Q: The target is a flavoprotein domain-containing protein from leotiomyceta, possibly just one domain: MLQIIHTEHDSPRTPLCESPFTASSHSTDNKSHLLLAASGSVATIKIPSIAQSLSHHPRLSILIILTKSASNFLGGQSPEQPHYSSLLQIPNVDGVFLDEEEWVHPWKRGNSILHIELRRWADILVVAPLSANTLAKVTGGFSDNLLTSVVRAWDTTGLVEGSNEGRRKRKRILVAPAMNTAMWRHPITKRQVRVLEEEWGIKEGDEQGEGWFEVLRPMEKELACGDVGDGAMKDWKEIVKVIEARLEL

The starting design is a 71-residue minibinder: GKKEKKLRQKILAPLLQILFALTRSISKIRGIFDKIAKKTGSKIAKKIVAFLDKLEAKVKAKRRATYAAYQ

The predicted pose of the binder on its target:
């Protein structure tokens, strides 16, 4: 967010995504649109595996959002932590959006707004990992970065897009929390997860049901490891299976 | 070295931007012909859509190759 105040006007940028991005230019591409996001947890290192495992689907387009904290785990420091720019080598990954991307150019009337365009583009948002900090922001309604702005602007009723496109089913936000065991068991985490699962959560089998969140809870065996491991996130292979089921791939 | 990498990136960055823009343009044109094909059943429009899908795939492959050289 500090980038907004200091608008960078003369630094070359690595081209990681279409700029400006508009959802309408992709609305008739006959593809499933996966918005895949990572927040600040070591489990971010699984993003390349998730994207690569999905790369064989011929009509899938993946856009990736990395929070500032998440990008630090993909800096090229080891083979399992490739630089996040290398995500563009994965088939079907059509863009990587860093936190500062929304304000690369000063907004003027008539320009698109990135988090609104990403929301409109996405058939599903998957936040894997969802860090403890981002969980708090989401449930508290804060939108101080690109990812949380997308979540805050999400069409929770299926009515925001209007009748001209036809009614769409409410789109899901899948989240895979990833944090150490002490954080996961903290009373505030339990309250925040309850908000996502019960107050905002999808009720399966209820055709008139409200809700747009689905929580992919951490594995119990990973929680038994305490403060070690990759933040107890659900097995990334299982996350891929859920994505494939929800997008009917 | 570093000077050669910087020069390469300076040359290739505009190309990457062009390849992103070309993909966007292909998608828009595809949308026009896809709408025609669905409304009219035109076999010519369906063939144009299929051609544009193949063209998009080739442009995306070139973008990936260009980005690899950019690194």
């Amino acid at each position: 967010m500090l980038q907004i105040i200091h608008t960078e006007h003369d630094s070359p940028r690595t081209p990681l995504c279409e700029s400006p991005f508009t959802a309408s230019s992709h609305s008739t591409d006959n593809k499933s649109h996966l918005l895949l996001a990572a927040s600040g947890s070591v489990a971010t290192i699984k993003i390349p595996s998730i994207a690569q495992s999905l790369s064989h689907h011929p009509r899938l387009s993946i856009l990736i959002i990395l929070t500032k904290s998440a990008s630090n785990f993909l800096g090229g420091q080891s083979p399992e932590q490739p630089h996040y720019s290398s995500l563009l080598q994965i088939p079907n990954v059509d863009g990587v959006f860093l936190d500062e991307e929304e304000w690369v150019h000063p907004w003027k009337r008539g320009n698109s707004i990135l988090h609104i365009e990403l929301r409109r583009w996405a058939d599903i948002l998957v936040v894997a990992p969802l860090s403890a900090n981002t969980l708090a922001k989401v449930t508290g309604g804060f939108s101080d970065n690109l990812l949380t702005s997308v979540v805050r602007a999400w069409d929770t009723t299926g009515l925001v897009e209007g009748s001209n496109e036809g009614r769409r089913k409410r789109k899901r936000i899948l989240v895979a929390p990833a944090m150490n065991t002490a954080m996961w068991r903290h009373p505030i985490t339990k309250r925040q997860v309850r908000v996502l699962e019960e107050e905002w959560g999808i009720k399966e089998g209820d055709e008139q049901g409200e809700g747009w969140f689905e929580v992919l809870r951490p594995m119990e065996k990973e929680l038994a490891c305490g403060d070690v491991g990759d933040g107890a996130m659900k097995d990334w292979k299982e996350i891929v299976k859920v994505i494939e089921a929800r997008l009917e791939l | 070295g570093k000077k050669e990498k910087k020069l390469r990136q300076k040359i290739l960055a505009p190309l990457l931007q062009i390849l992103f823009a070309l993909t966007r343009s292909i998608s828009k044109i595809r949308g026009i012909f896809d709408k025609i094909a669905k409304k009219t059943g035109s076999k010519i429009a369906k063939k144009i859509v299929a051609f544009l899908d193949k063209l998009e795939a080739k442009v995306k492959a070139k973008r990936r190759a260009t980005y690899a050289a950019y690194q």

Where do they meet?

A: Two binder helices lie against a site made largely of target loops. Binder L16, F20, Y67 and Y70 cover target T14 through E18 and L88, while salt bridges reach target E18, K31 and D94. All structures and binding changes here are computed, with no measurement to confirm them.

Q: The first trial is K10A+Y67F. Binder K10 has no steady contact, and Y67 rests on target L88. What happens?

A: The pair is predicted to strengthen binding and becomes the incumbent, the design that further edits build on. F67 contacts target T14, L16, S85 and L88, while A10 has no steady partner. Losing the hydroxyl may let the ring settle into this partly hydrophobic patch.

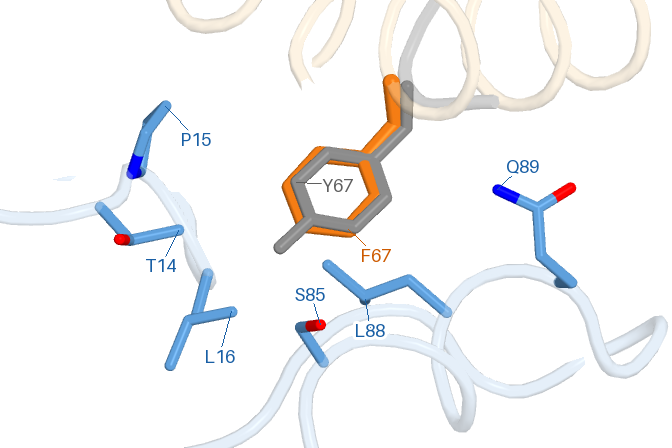
Y67F near target T14, L16, S85 and L88, with the old side chain gray, the new orange and target residues blue. Dashes in these pictures mark polar contacts in a single prediction; only those that persist from model to model count as bonds in the text.

Q: What about R30I+A68K? Binder R30 lies against the like-charged target R59, and A68 grazes target Q89.

A: This is predicted to be neutral, so the incumbent stays. I30 hardly reaches R59, and K68 rests on Q89. Relief from repulsion may offset lost packing.

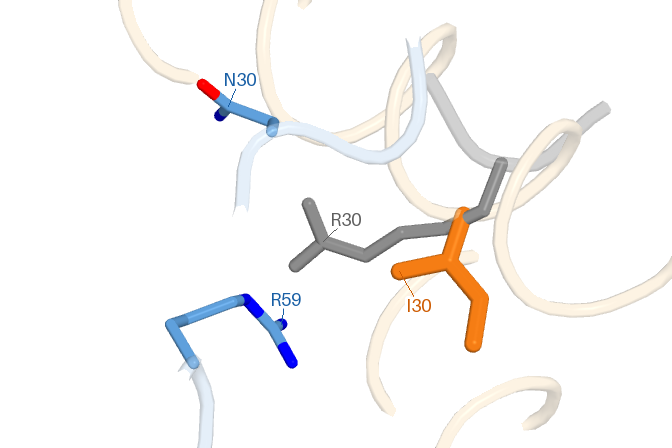
R30I beside target N30 and R59.

Q: And R63E+R64G? Binder R63 forms a salt bridge with target D94, and R64 contacts target Q89.

A: They are predicted to weaken binding greatly, and the binder cannot be placed reliably. Glutamate could repel D94 and glycine could loosen the second helix, but their effects cannot be separated.

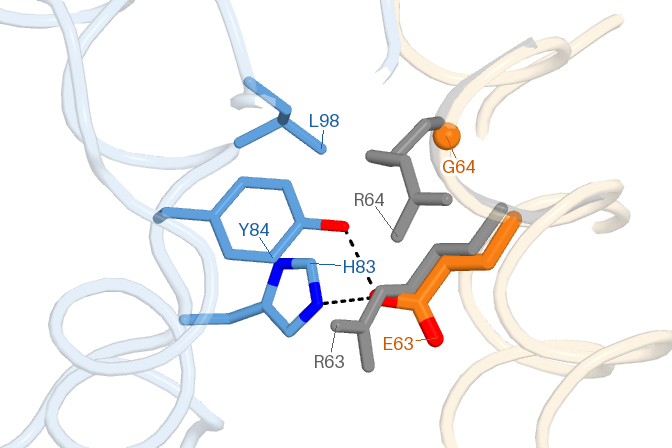
R63E+R64G near target H83, Y84 and L98, with the old binder overlaid on the new pose.

Q: In L16I+I44K, binder L16 touches target P15, while I44 has no steady partner. How does that fare?

A: It is predicted to be beneficial, and both edits are kept. I16 still touches P15 and K44 makes no lasting contact, so the contacts leave the gain unexplained.

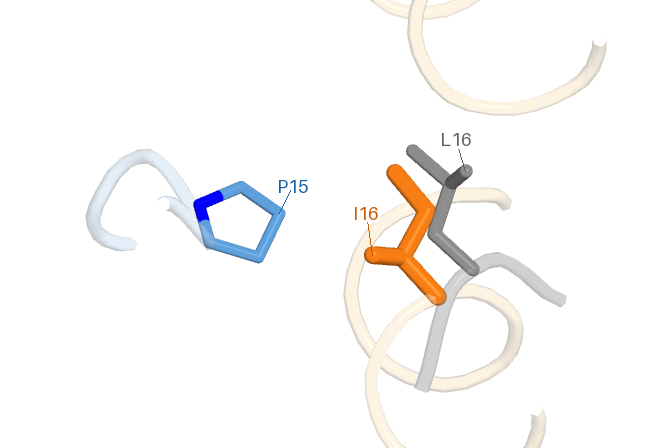
Binder L16I beside target P15.

Q: What of A10K+F67Y? Binder A10 grazes target H6 and P12, and F67 sits among target T14, P15, L16, S85 and L88.

A: This reversal is predicted to be strongly deleterious. Y67 loses target T14 and L16, while K10 only brushes P12. The patch probably accommodates a hydroxyl poorly.

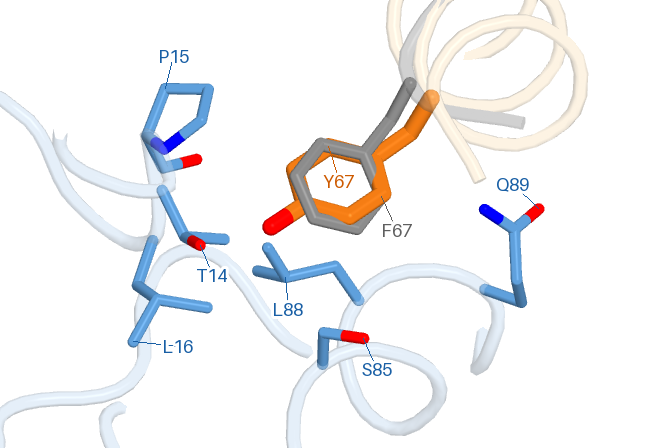
F67Y among target T14, P15, L16, S85 and L88.

Q: How about Q9K+Y70F? Binder Q9 brushes target P12, and Y70 covers target T14 and P15.

A: Binding is predicted to weaken sharply. F70 keeps both neighbors, and K9 has no steady contact. The tyrosine hydroxyl may matter here, but the contacts show no clear cause.

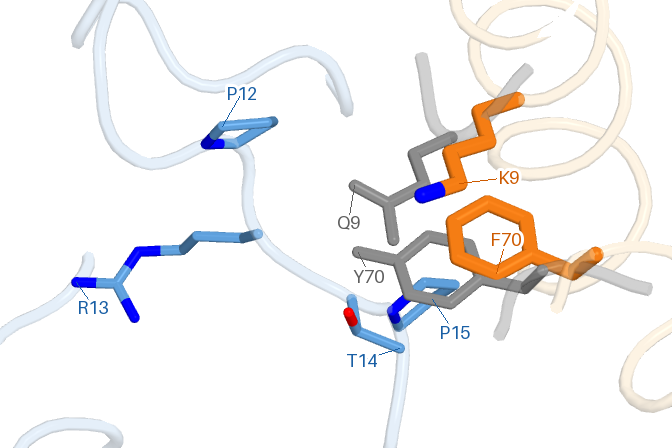
Q9K+Y70F near target P12 through P15.

Q: Q9F+F67E changes that same glutamine and the binder ring lying on target L16 and L88. What follows?

A: The pair is predicted to weaken binding severely, leaving no dependable pose. Putting a charge against those leucines is a plausible cause.

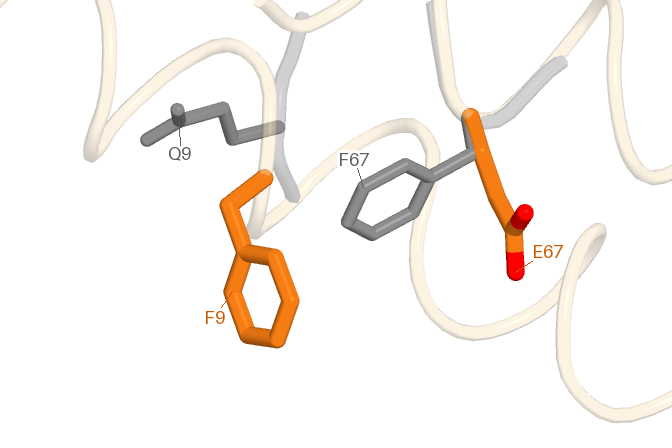
Q9F+F67E, with the old binder overlaid on the new pose and no target residue close enough to draw.

Q: And I16L+F67Y, where both old binder residues touch target P15?

A: It is predicted to be strongly deleterious. Binder L16 retains P15. Y67 hydrogen-bonds to the P15 backbone but packs only against target L88, and binder Q17 loses its backbone bonds to target C17 and S19. Both returns to tyrosine suggest that broad packing matters more here than a polar group.

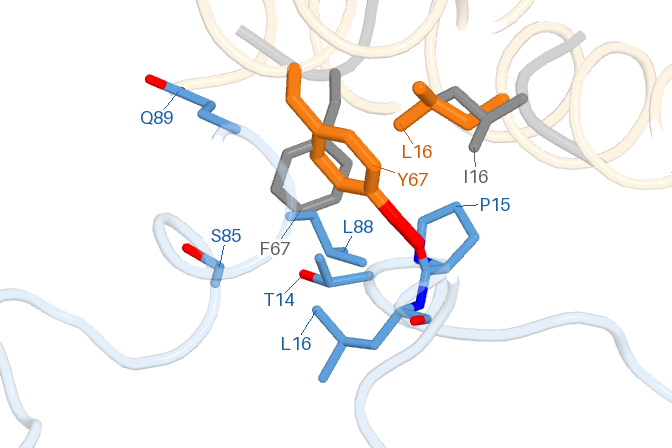
I16L+F67Y near target T14, P15, L16 and L88.

Q: What does K28L+R63K do? Binder K28 skims target S25 and T28, and R63 pairs with target D94.

A: It is predicted to weaken binding greatly, with no reliable placement. Lysine preserves the charge at 63, so arginine's reach or hydrogen-bonding geometry may matter, though K28L could contribute.

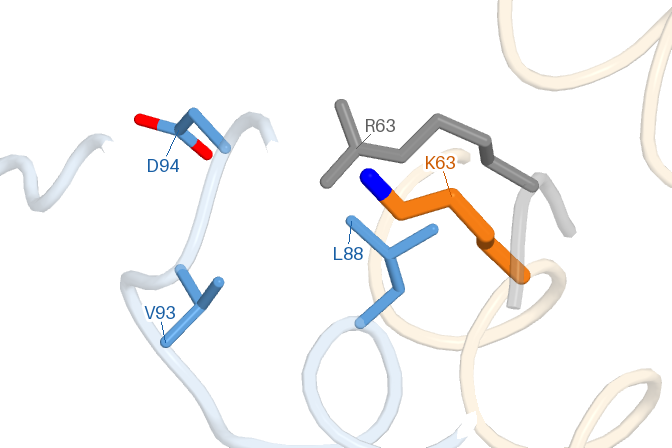
R63K near target L88, V93 and D94.

Q: In T23G+D53E, binder T23 has no steady contact, and D53 forms a salt bridge with target R59. What is the result?

A: These edits are predicted to strengthen binding and join the incumbent. E53 keeps the bridge and also packs against R59, perhaps thanks to its extra methylene. G23 has no steady partner.

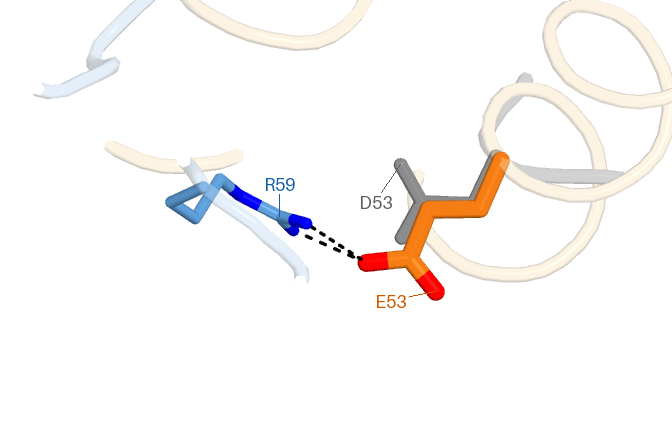
D53E beside target R59.

Q: What about S27N+E56Y? Binder S27 grazes target D29 and K31, and E56 pairs with that lysine.

A: The combination is predicted to be deleterious. N27 hydrogen-bonds to target K31 and Y56 to target D94, but these bonds may not repay the lost salt bridge.

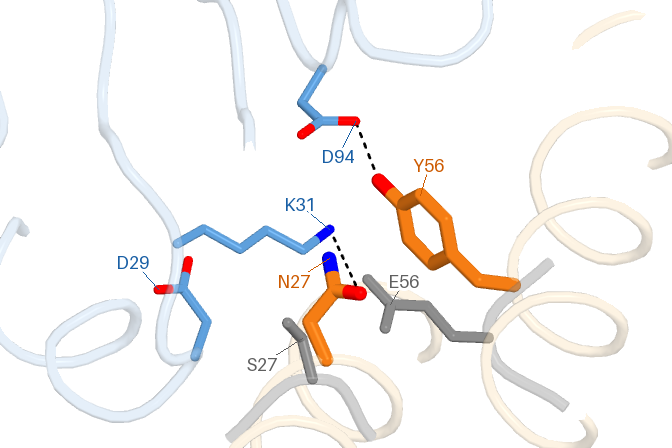
S27N+E56Y near target D29, K31 and D94.

Q: And R64I+Y70D? Binder R64 lies along target L88 and Q89, and Y70 along target T14 and P15.

A: Binding is predicted to weaken. I64 retains only Q89, and D70 hydrogen-bonds to T14 but leaves P15. The bridge from binder R63 to target D94 also disappears. The shorter side chains probably cover this surface less well.

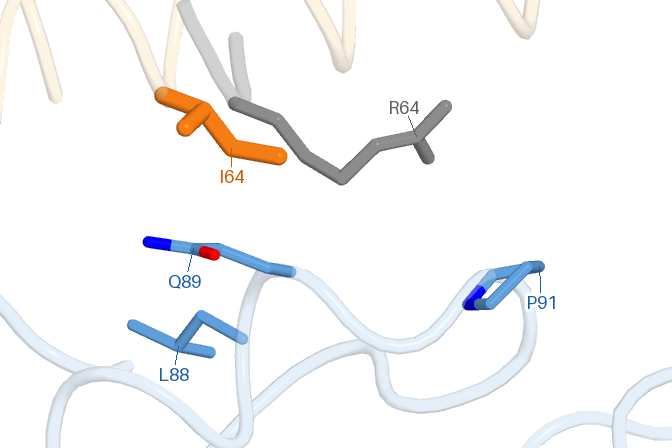
R64I near target L88, Q89 and P91.

Q: How does R30I+G31A fare? Binder R30 contacts target R59 and bonds to the target D29 backbone, while G31 skims target T28 through N30.

A: It is predicted to weaken binding. A31 rests on D29, but I30 loses the backbone bond, and binder F20 and R24 lose some packing. R30I was tolerated earlier, so the cost may come from alanine or from the D29 bond, which that incumbent lacked.

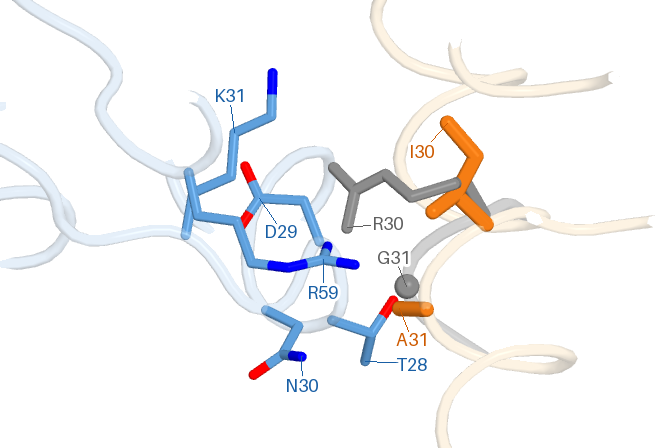
R30I+G31A near target T28 through K31 and R59.

Q: What of K6D+Y70D? Binder K6 has no steady partner, and Y70 covers target T14 and P15.

A: This is predicted to be deleterious. D6 reaches target P12 and D70 bonds to T14, but binder positions 67 and 70 both lose P15. That again suggests a role for the ring at 70.

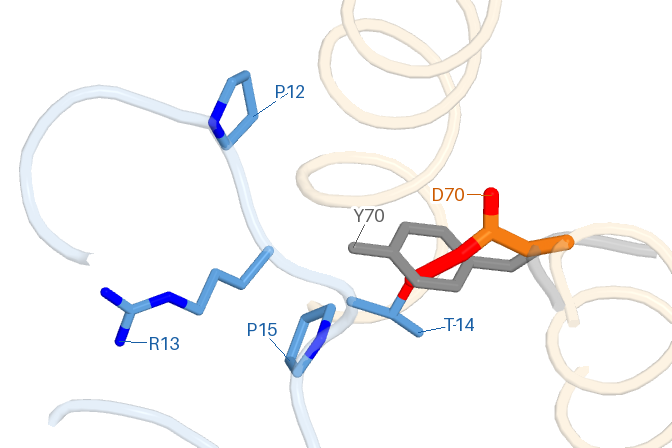
Y70D beside target P12 through P15.

Q: And I16L+D34E? Binder I16 touches target P15, while D34 bonds to target N30 and pairs with target R59.

A: The pair is predicted to be neutral and is not kept. Leucine retains P15, and E34 preserves both polar interactions, so either acid seems to serve.

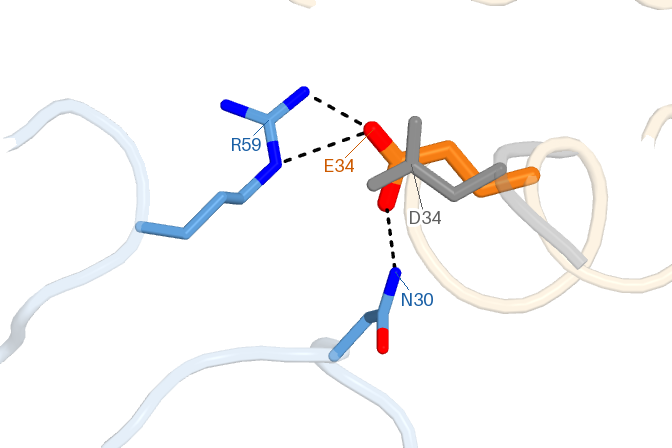
D34E beside target N30 and R59.

Q: I16L+E53D combines that edit at target P15 with shortening the binder acid on target R59. What happens?

A: Together they are predicted to weaken binding. Binder L16 keeps P15, but D53 scarcely reaches R59. Since I16L was just tolerated, the lost salt bridge is the likelier cause.

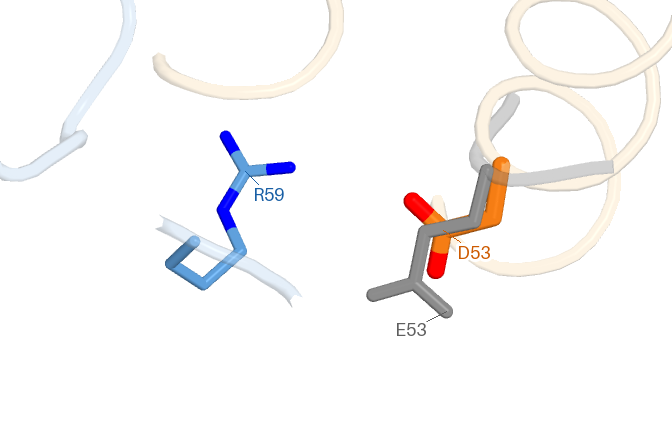
E53D beside target R59.

Q: What about R30H+Y70M? Binder R30 meets target D29 and R59, and Y70 meets target T14 and P15.

A: It is predicted to be strongly deleterious. M70 keeps both neighbors. H30 bonds to R59 instead of D29, and binder D34 loses its bridge to R59. Either the disturbed polar network or the missing tyrosine could be responsible.

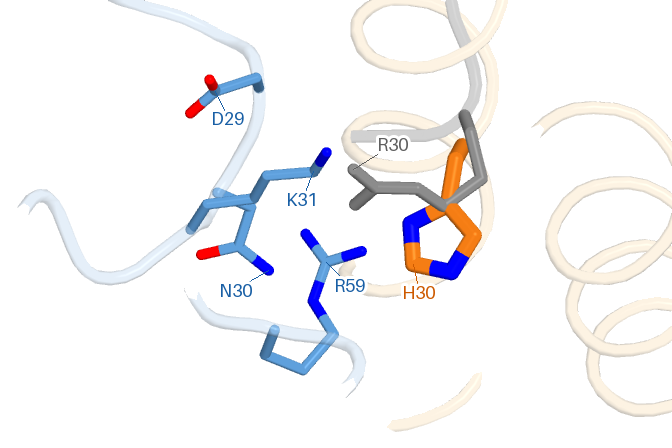
R30H near target D29, N30, K31 and R59.

Q: And E56W+R63K? Binder E56 pairs with target K31, while R63 holds target D94 and the backbone of target V93.

A: Binding is predicted to weaken greatly, and no trustworthy pose emerges. Disturbing two salt bridges at once may explain it.

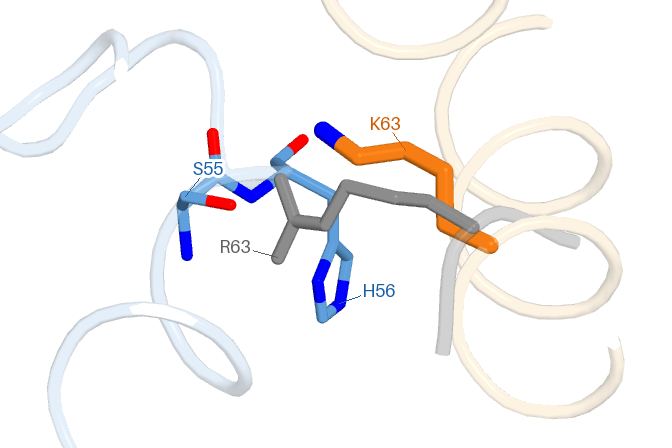
R63K near target S55 and H56, with the old binder overlaid on the new pose.

Q: Which design comes out best overall?

A: The incumbent carrying K10A+L16I+T23G+I44K+D53E+Y67F, which has a confidently modelled interface and is predicted to bind far better than the start: GKKEKKLRQAILAPLIQILFALGRSISKIRGIFDKIAKKTGSKKAKKIVAFLEKLEAKVKAKRRATFAAYQ

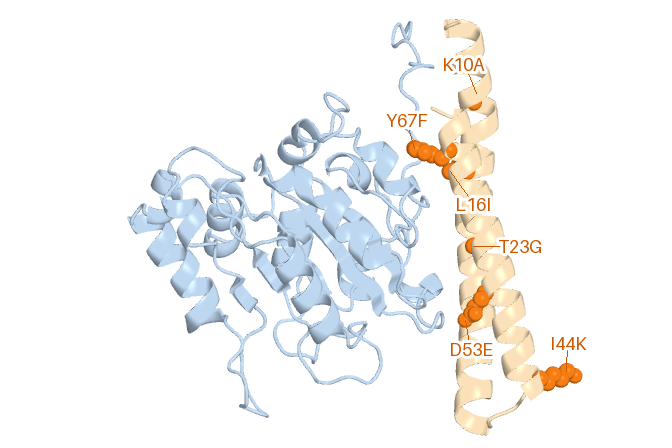
The final complex, with the target pale blue, the binder pale orange and side chains that differ from the start as orange spheres.

Q: What does this target want from a binder?

A: The predictions favor hydrophobic cover for target T14 through E18 and L88: phenylalanine at binder 67, tyrosine at 70, and isoleucine or perhaps leucine at 16. Binder Q17, F20 and R24 also hold that loop, though no trial varies them.

They also favor charged side chains with enough reach: binder E53 and an acid at 34 for target R59, binder E56 for target K31, and binder R63 for target D94, with binder R64 lying along target L88 and Q89.

They disfavor a hydroxyl or negative charge at binder 67, replacing Y70, shortening E53, putting an aromatic ring at 56, and exchanging R63 even for lysine. Because every trial pairs two edits, each single-position preference remains an inference.